# Fitting a minibinder to a helical face of ferredoxin

How does a small protein grip a surface where acids and amides surround a few nonpolar side chains? Polar groups that give up water need new partners, while nonpolar groups need a complementary shape. A largely helical face of ferredoxin from Oxalobacteraceae poses both problems.

Target sequence: MQATQLRDRFNQVEQCIDNAAQMCEMSSDVPDRLRTCLTELEQESDHAIQAAEQGQAQEQIRQCVSKLEKIGDRAMQACSQSDYIDVQLQNAVRQARKAISSLKQQLH

Starting minibinder, 94 residues: SPRFSLERLRAFLLTLVEMRYKAVRHSGIEGTEDGKRELAALKRLEAAAKNPKASRAELISGFEGLTEALKKSKNPLDRQLAEFYEKVVARNKA

Predicted starting complex, target first:
Amino acid sequence: MQATQLRDRFNQVEQCIDNAAQMCEMSSDVPDRLRTCLTELEQESDHAIQAAEQGQAQEQIRQCVSKLEKIGDRAMQACSQSDYIDVQLQNAVRQARKAISSLKQQLH
Amino acid sequence: SPRFSLERLRAFLLTLVEMRYKAVRHSGIEGTEDGKRELAALKRLEAAAKNPKASRAELISGFEGLTEALKKSKNPLDRQLAEFYEKVVARNKA
């Protein structure tokens, strides 16, 4: 995968995560487990972007993306276990999970 | 869901402006029509949010300006965020 395409995918993942996090902060009825997952997604997304910009080995980048996927799965589970979460926030979490999956596929 | 106090609204909008400046920079769209439109809206909102004399109406007007800029974006993620911002604007109008 070309470096430009990889960076575009990381930027898309970052935007999806940032949008979900903003929606979470603006909402008053968000389960703590979802808030925690979104904080972890923001932190791990920053780590993954730094690794890619620093030219770290592709295996280290894949490990960061695998961690993003695991956190995204937990965020999806938190959404499915609650029936009061704003549908726009749920959609934003789903979009973030899909963006992570797309990025993971492009690294293989 | 109660509306924000004036102080909380100002603090929230300053944080939002910082996050959106970051998003525009990271996506590299500053030179595009969408980026220019958002940056102009961010400058106006930032000026209002940093003004300690700004009224709630002035803060909401700036927030509406950013929301409108995002609604015109070619990026569907921006348009989705704008739809959510519309709900927050409505909740916080006088």
């Amino acid at each position: 995968m070309q470096a430009t395409q990889l960076r575009d995918r990381f930027n898309q993942v970052e935007q999806c995560i940032d949008n979900a996090a903003q929606m979470c902060e603006m909402s008053s009825d968000v389960p703590d487990r979802l808030r925690t997952c979104l904080t972890e997604l923001e932190q791990e997304s920053d780590h993954a972007i730094q690794a890619a910009e620093q030219g770290q080995a592709q295996e280290q980048i894949r490990q960061c993306v695998s961690k993003l996927e695991k956190i995204g799965d937990r965020a999806m589970q938190a959404c499915s276990q609650s029936d009061y979460i704003d549908v726009q926030l749920q959609n934003a979490v789903r979009q973030a999970r899909k963006a992570i999956s797309s990025l993971k596929q492009q690294l293989h | 869901s109660p509306r924000f106090s004036l102080e909380r609204l100002r603090a929230f909008l300053l944080t939002l402006v910082e996050m959106r400046y970051k998003a525009v920079r990271h996506s590299g769209i500053e030179g595009t029509e969408d980026g220019k439109r958002e940056l102009a809206a961010l400058k106006r909102l930032e000026a209002a949010a940093k003004n300690p004399k700004a009224s709630r109406a002035e803060l909401i007007s700036g927030f509406e300006g950013l929301t409108e800029a995002l609604k015109k974006s070619k990026n569907p993620l921006d348009r989705q965020l704008a739809e959510f911002y519309e709900k927050v604007v409505a909740r916080n109008k006088a």

All structures and outcomes here come from comparing computed models of the interface, with nothing measured. Each round is judged against the reference, the best design so far. Target residues are marked as such, and all others belong to the binder.

## Helix 1 beside the acids

K22 forms a salt bridge with target E14. What follows from swapping K to R at position 22?

Predicted affinity is about the same, so the starting design remains the reference. R22 bridges to both target E14 and D46. Either side chain supplies a positive charge, and the extra pairing may only repay the cost of shedding water.

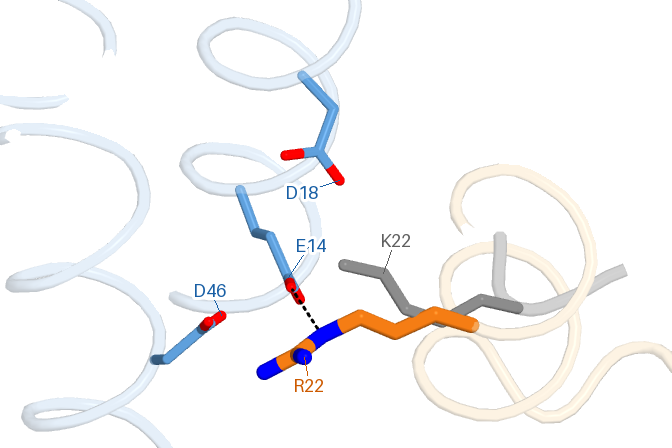
K to R at position 22 is shown near target E14, D18 and D46, with the old side chain gray, the new one orange and target residues blue. Each close-up shows one of several predicted models, with close polar atoms joined by dashes; the description keeps to bonds found in a majority of the models.

## Helix 4 and the polar rim

F84 rests against target M23, M26 and Q88. How does F to M at position 84 fare?

It underperforms in silico. M84 reaches target M23 and Q88 but not M26, and hydrogen bonds from L77 and K87 disappear. A flexible chain probably fills this space less well than a flat ring.

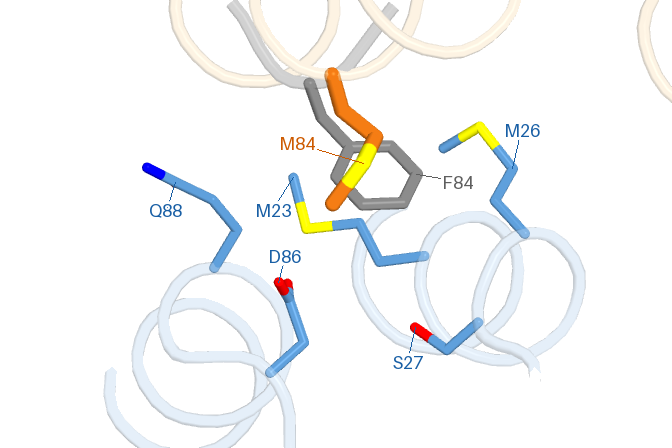
F to M at position 84 is shown with target M23, M26 and Q88.

L77 lies against target Q15 and C16 and makes a backbone hydrogen bond to target N19. What does L to Q at position 77 do?

The swap is expected to reduce affinity sharply. Q77 turns to hydrogen-bond with target Q95, while H26 loses its bonds to target N11 and E14. Helix 1 gains some packing, but an amide seems a poor substitute for leucine's nonpolar surface.

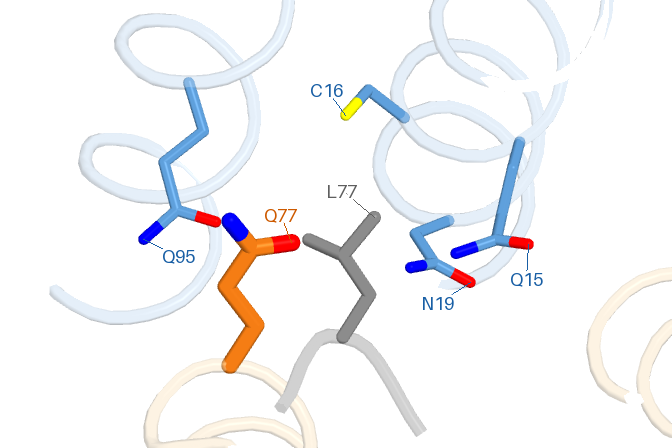
L to Q at position 77 appears with target Q15, C16, N19 and Q95.

Consider again the ring touching target M23, M26 and Q88. What happens with F to D at position 84?

This variant underperforms in silico by a wide margin. D84 retains only target M23, and the binder shifts, gaining contacts near its N-terminus while N75 and L77 let go of target Q15. A short, charged side chain likely both underfills the space and resists burial beside methionine.

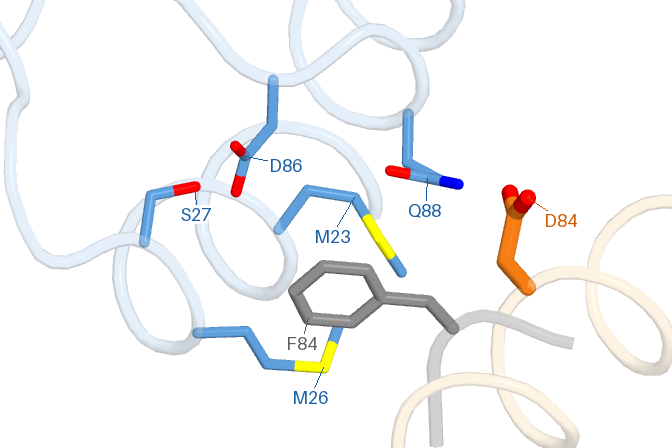
F to D at position 84 is drawn beside target M23, M26 and Q88.

S27, on helix 1, only grazes target N11. Does S to N at position 27 matter?

It does: the swap is expected to reduce affinity. N27 merely brushes target N11 and Q15, and these contacts do not explain the loss.

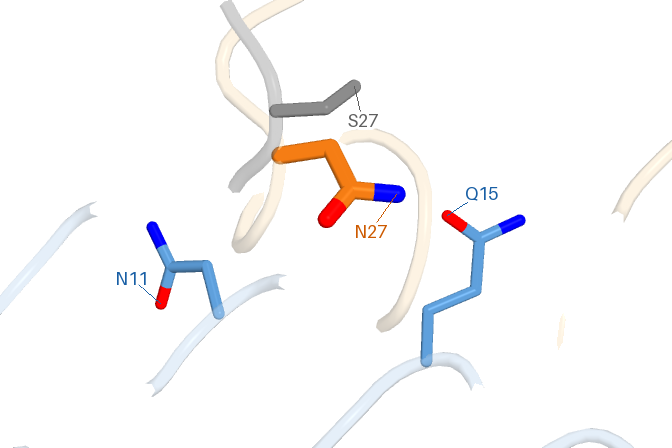
S to N at position 27 is shown with target N11 and Q15.

Tryptophan has a larger ring system than F84, which spans target M23, M26 and Q88. How does F to W at position 84 compare?

It underperforms the reference in silico. W84 covers target M23 and M26, but neither it nor K87 nestles against target Q88, and L77 loses its backbone bond. Together, the swaps here suggest a preference for phenylalanine's particular size and shape.

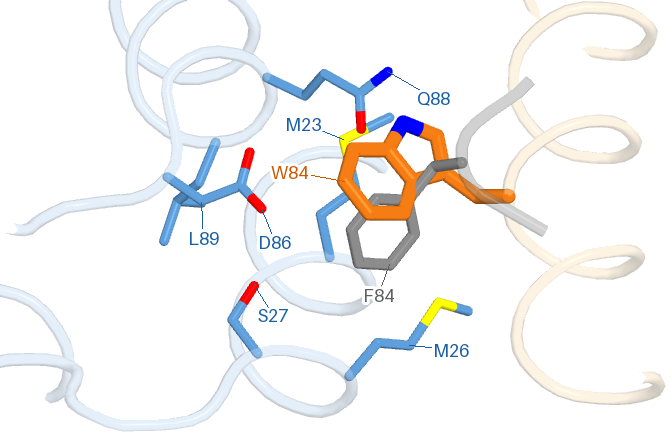
F to W at position 84 appears among target M23, M26, Q88 and L89.

L to M at position 77 keeps a nonpolar side chain where leucine meets target Q15, C16 and N19. What is the result?

Reduced affinity is expected. M77 holds only target C16, and neighbors N75 and D78 lose their hydrogen bonds to target Q15, despite new packing elsewhere. Leucine's branched shape may help seat those polar groups.

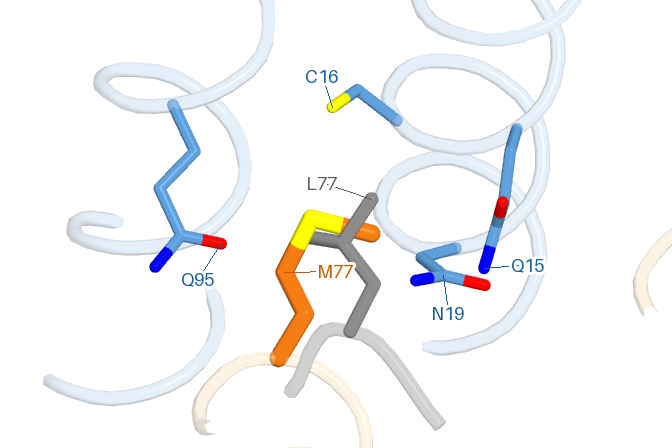
L to M at position 77 is drawn with target Q15, C16 and N19.

D78 hydrogen-bonds to target Q15. What comes of removing its charge, with D to N at position 78?

The round is a draw in silico, and D78 stays. N78 also bonds to target Q15, suggesting that this contact needs a polar partner but no charge.

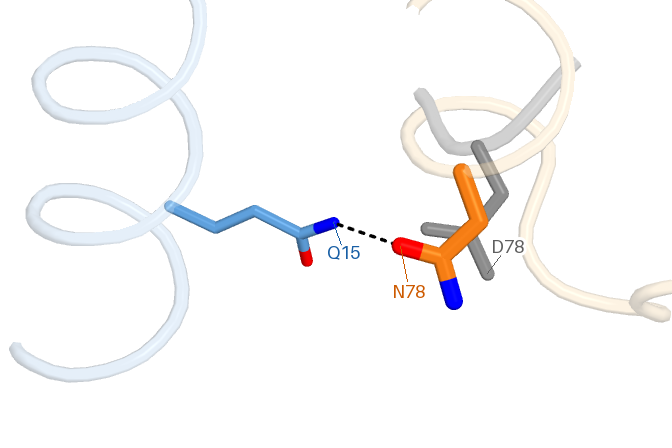
D to N at position 78 is shown beside target Q15.

E83 skims target Q88, while K87 leans on it, hydrogen-bonds to it and forms a salt bridge with target D86. What do E to D at position 83 and K to E at position 87 do together?

The pair underperforms in silico. D83 has no consistent partner, E87 scarcely reaches target Q88, and H26 and L77 also lose contacts. Reversing the charge near target D86 is a plausible cause, though neither swap is tested alone.

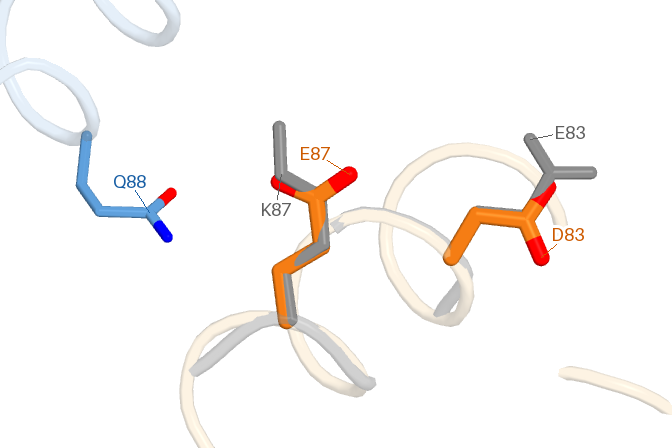
E to D at position 83 and K to E at position 87 appear near target Q88, with the old binder overlaid on the new pose.

Asparagine is close in size to the leucine that contacts target Q15, C16 and N19. How does L to N at position 77 fare?

It underperforms severely in silico. No reliable bound arrangement emerges, so new contacts cannot be read. Since both amides cost more than methionine, nonpolar character appears to matter most here, with shape adding to it.

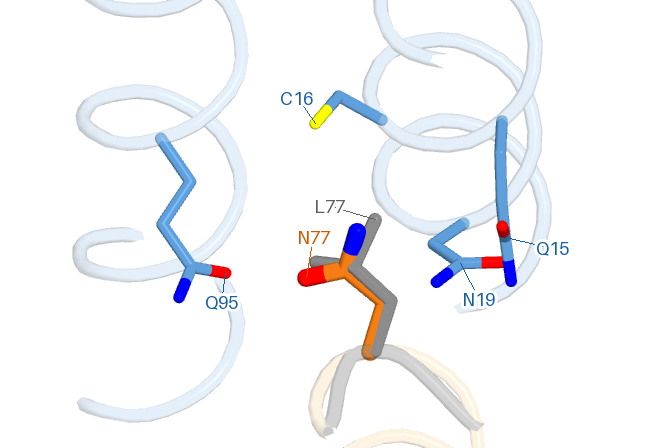
L to N at position 77 is superimposed on the earlier design's pose, beside target Q15, C16 and N19.

L81 presses against target N19. What is the effect of shortening it, with L to V at position 81?

The swap is expected to reduce affinity, leaving the starting design still the reference. V81 keeps target N19, but L77 loses its backbone bond, F84 leaves target Q88 and Y85 leaves target M26. Valine's shorter reach or weaker helix preference may unsettle helix 4.

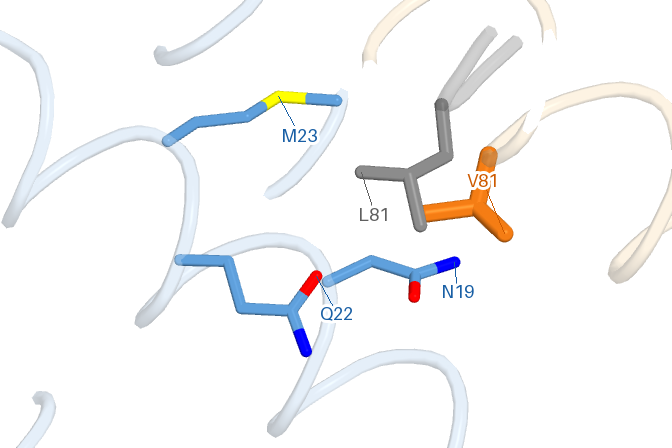
L to V at position 81 is shown with target N19, Q22 and M23.

## Around target Q22

M19, on helix 1, sits against target Q22. What happens with M to Q at position 19?

The variant outperforms in silico and becomes the reference. Q19 keeps that packing and adds a hydrogen bond to target Q22. Amides can both donate and accept such bonds, which likely makes them good partners here.

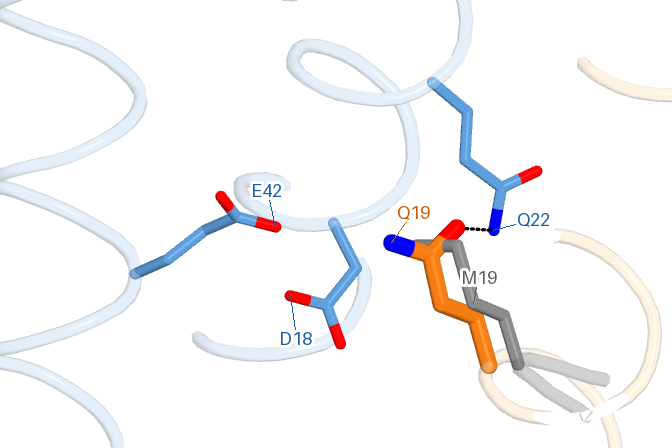
M to Q at position 19 appears with target D18, Q22 and E42.

Now Q19 and Y85 both hydrogen-bond to target Q22, and Y85 also touches target M26. What follows from Q to M at position 19 together with Y to F at position 85?

The combination is expected to enhance affinity, and both swaps carry forward. M19 spreads across target A21, Q22 and E25, while F85 keeps target M26. F4 gains target M26 and S28, and T15 gains target E25, although D78 and R91 lose hydrogen bonds and F84 leaves target M26.

With methionine restored, only F85 distinguishes this design from the start, so it accounts for the gain over that design. Removing the hydroxyl may let helix 1 settle differently. Q19 with F85 remains untested.

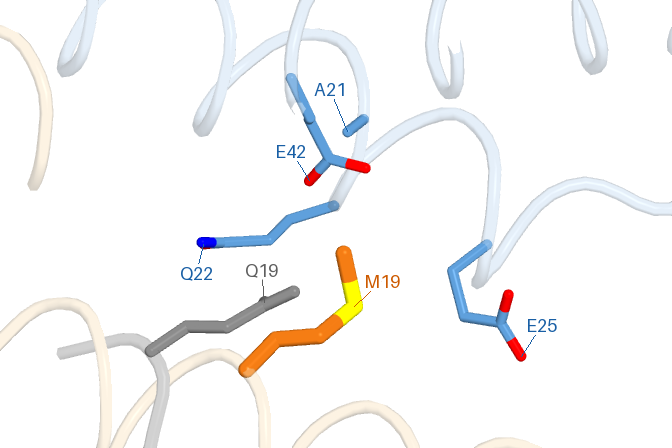
Q to M at position 19 is drawn with target A21, Q22, E25 and E42.

In this reference, R20 hydrogen-bonds to target Q22. What does R to E at position 20 do?

A large reduction in affinity is expected, and the binder cannot be placed with confidence. Glutamate's shorter side chain cannot donate a hydrogen bond as arginine's does, and its charge may be repelled by this acidic face.

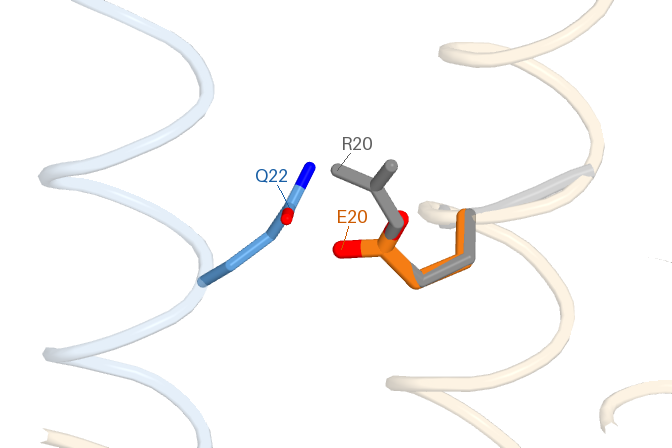
R to E at position 20 is overlaid on the earlier design's pose, next to target Q22.

T15 touches target E25, and L81 now lies against target Q22 and M23. How do T to R at position 15 and L to A at position 81 fare together?

They underperform in silico, and neither is kept. R15 retains target E25 and bridges to target E42, while K22 gains bridges to target E14 and D18. However, A81 hardly reaches the target, and L77 and Q80 lose hydrogen bonds. Lost bulk at position 81 would fit the valine result, but the two swaps' effects cannot be separated.

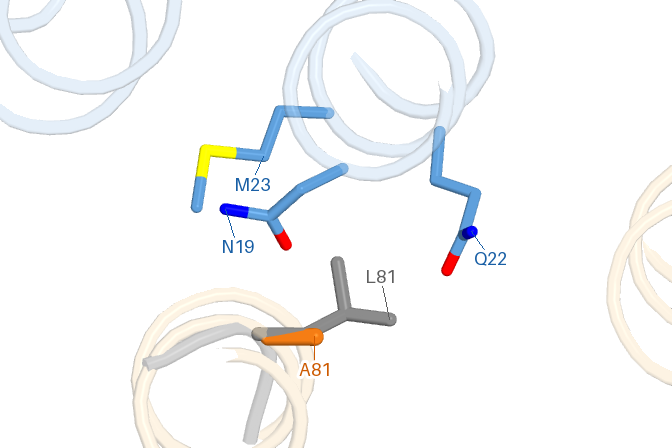
L to A at position 81 is shown near target N19, Q22 and M23.

## Target M26 and its neighbors

F12 rests on target M26. What comes of F to A at position 12?

This swap outperforms in silico and joins the reference. A12 still touches target M26, while P2 gains a backbone hydrogen bond to target S28 and packing against target D29. Q80 loses its bond to target Q95, and L81 leaves target M23. The smaller side chain may let the N-terminus approach the target's loop.

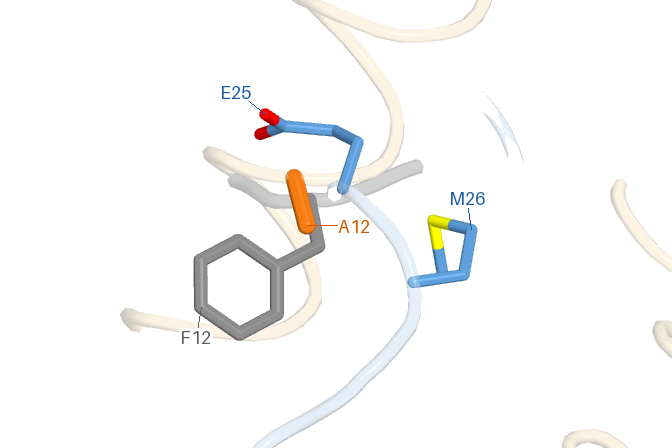
F to A at position 12 appears beside target E25 and M26.

M19 stretches over target A21, Q22 and E25. How does M to S at position 19 compare?

Expected affinity is essentially unchanged, so M19 stays. S19 touches and hydrogen-bonds to target Q22, L81 regains target M23, and P2 leaves target D29. As glutamine also suggests, a polar partner for target Q22 has value, here perhaps offsetting lost packing.

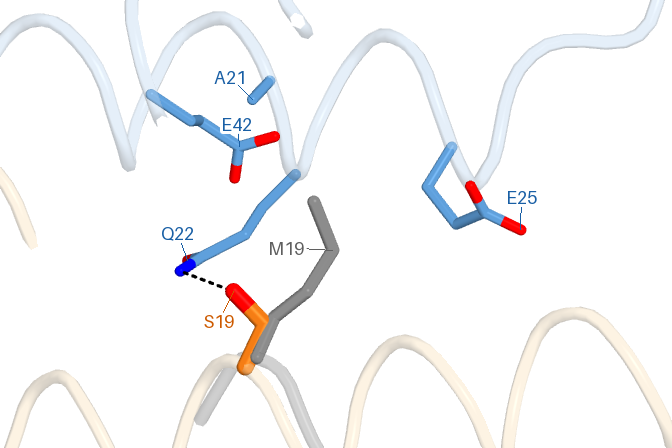
M to S at position 19 is drawn with target A21, Q22 and E25.

V88, on helix 4, also contacts target M26. What does an extra carbon do, with V to I at position 88?

The designs are about level in silico, and V88 is retained. I88 meets the same target methionine, while P2 loses target D29. Either branched, nonpolar side chain seems to fit.

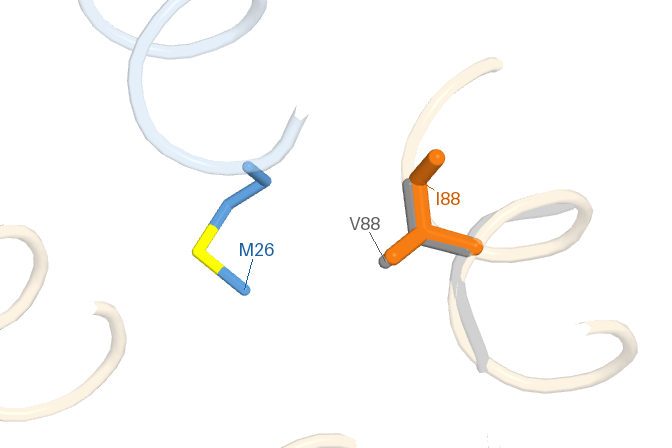
V to I at position 88 is shown with target M26.

## The whole interface

The best design carries F to A at position 12 and Y to F at position 85. It far outperforms the start in silico, and its interface is predicted with confidence.

Final sequence: SPRFSLERLRAALLTLVEMRYKAVRHSGIEGTEDGKRELAALKRLEAAAKNPKASRAELISGFEGLTEALKKSKNPLDRQLAEFFEKVVARNKA

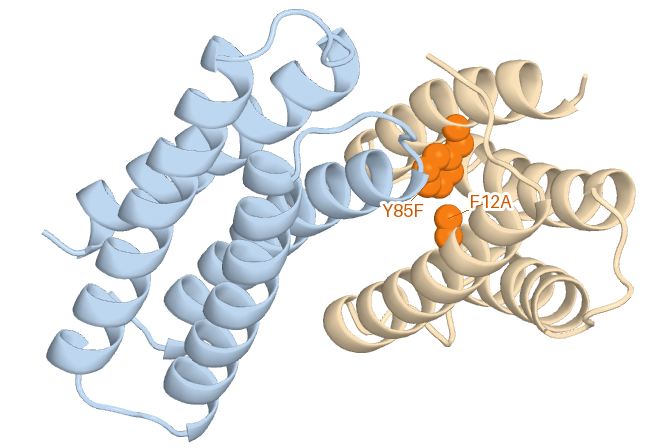
The final complex shows the target in pale blue and the binder in pale orange, with the changed side chains A12 and F85 as orange spheres.

What does this target want from a binder? The predictions favor a nonpolar surround for target M26, supplied by F4, A12, L13, L16, F63, F85 and V88. Within it, they prefer alanine to phenylalanine at position 12 and phenylalanine to tyrosine at 85, and accept valine or isoleucine at 88. Along helix 4, they favor leucine at 77 and 81 and phenylalanine at 84.

Among polar contacts, the predictions favor keeping R20 by target Q22 and, less certainly, K87 by target D86. They tolerate lysine or arginine at 22, aspartate or asparagine at 78, and either methionine's packing or a hydrogen-bonding side chain at 19. They disfavor amides at 77 and asparagine at 27, a shorter side chain at 81, an acidic, flexible or oversized one at 84, and glutamate at 20.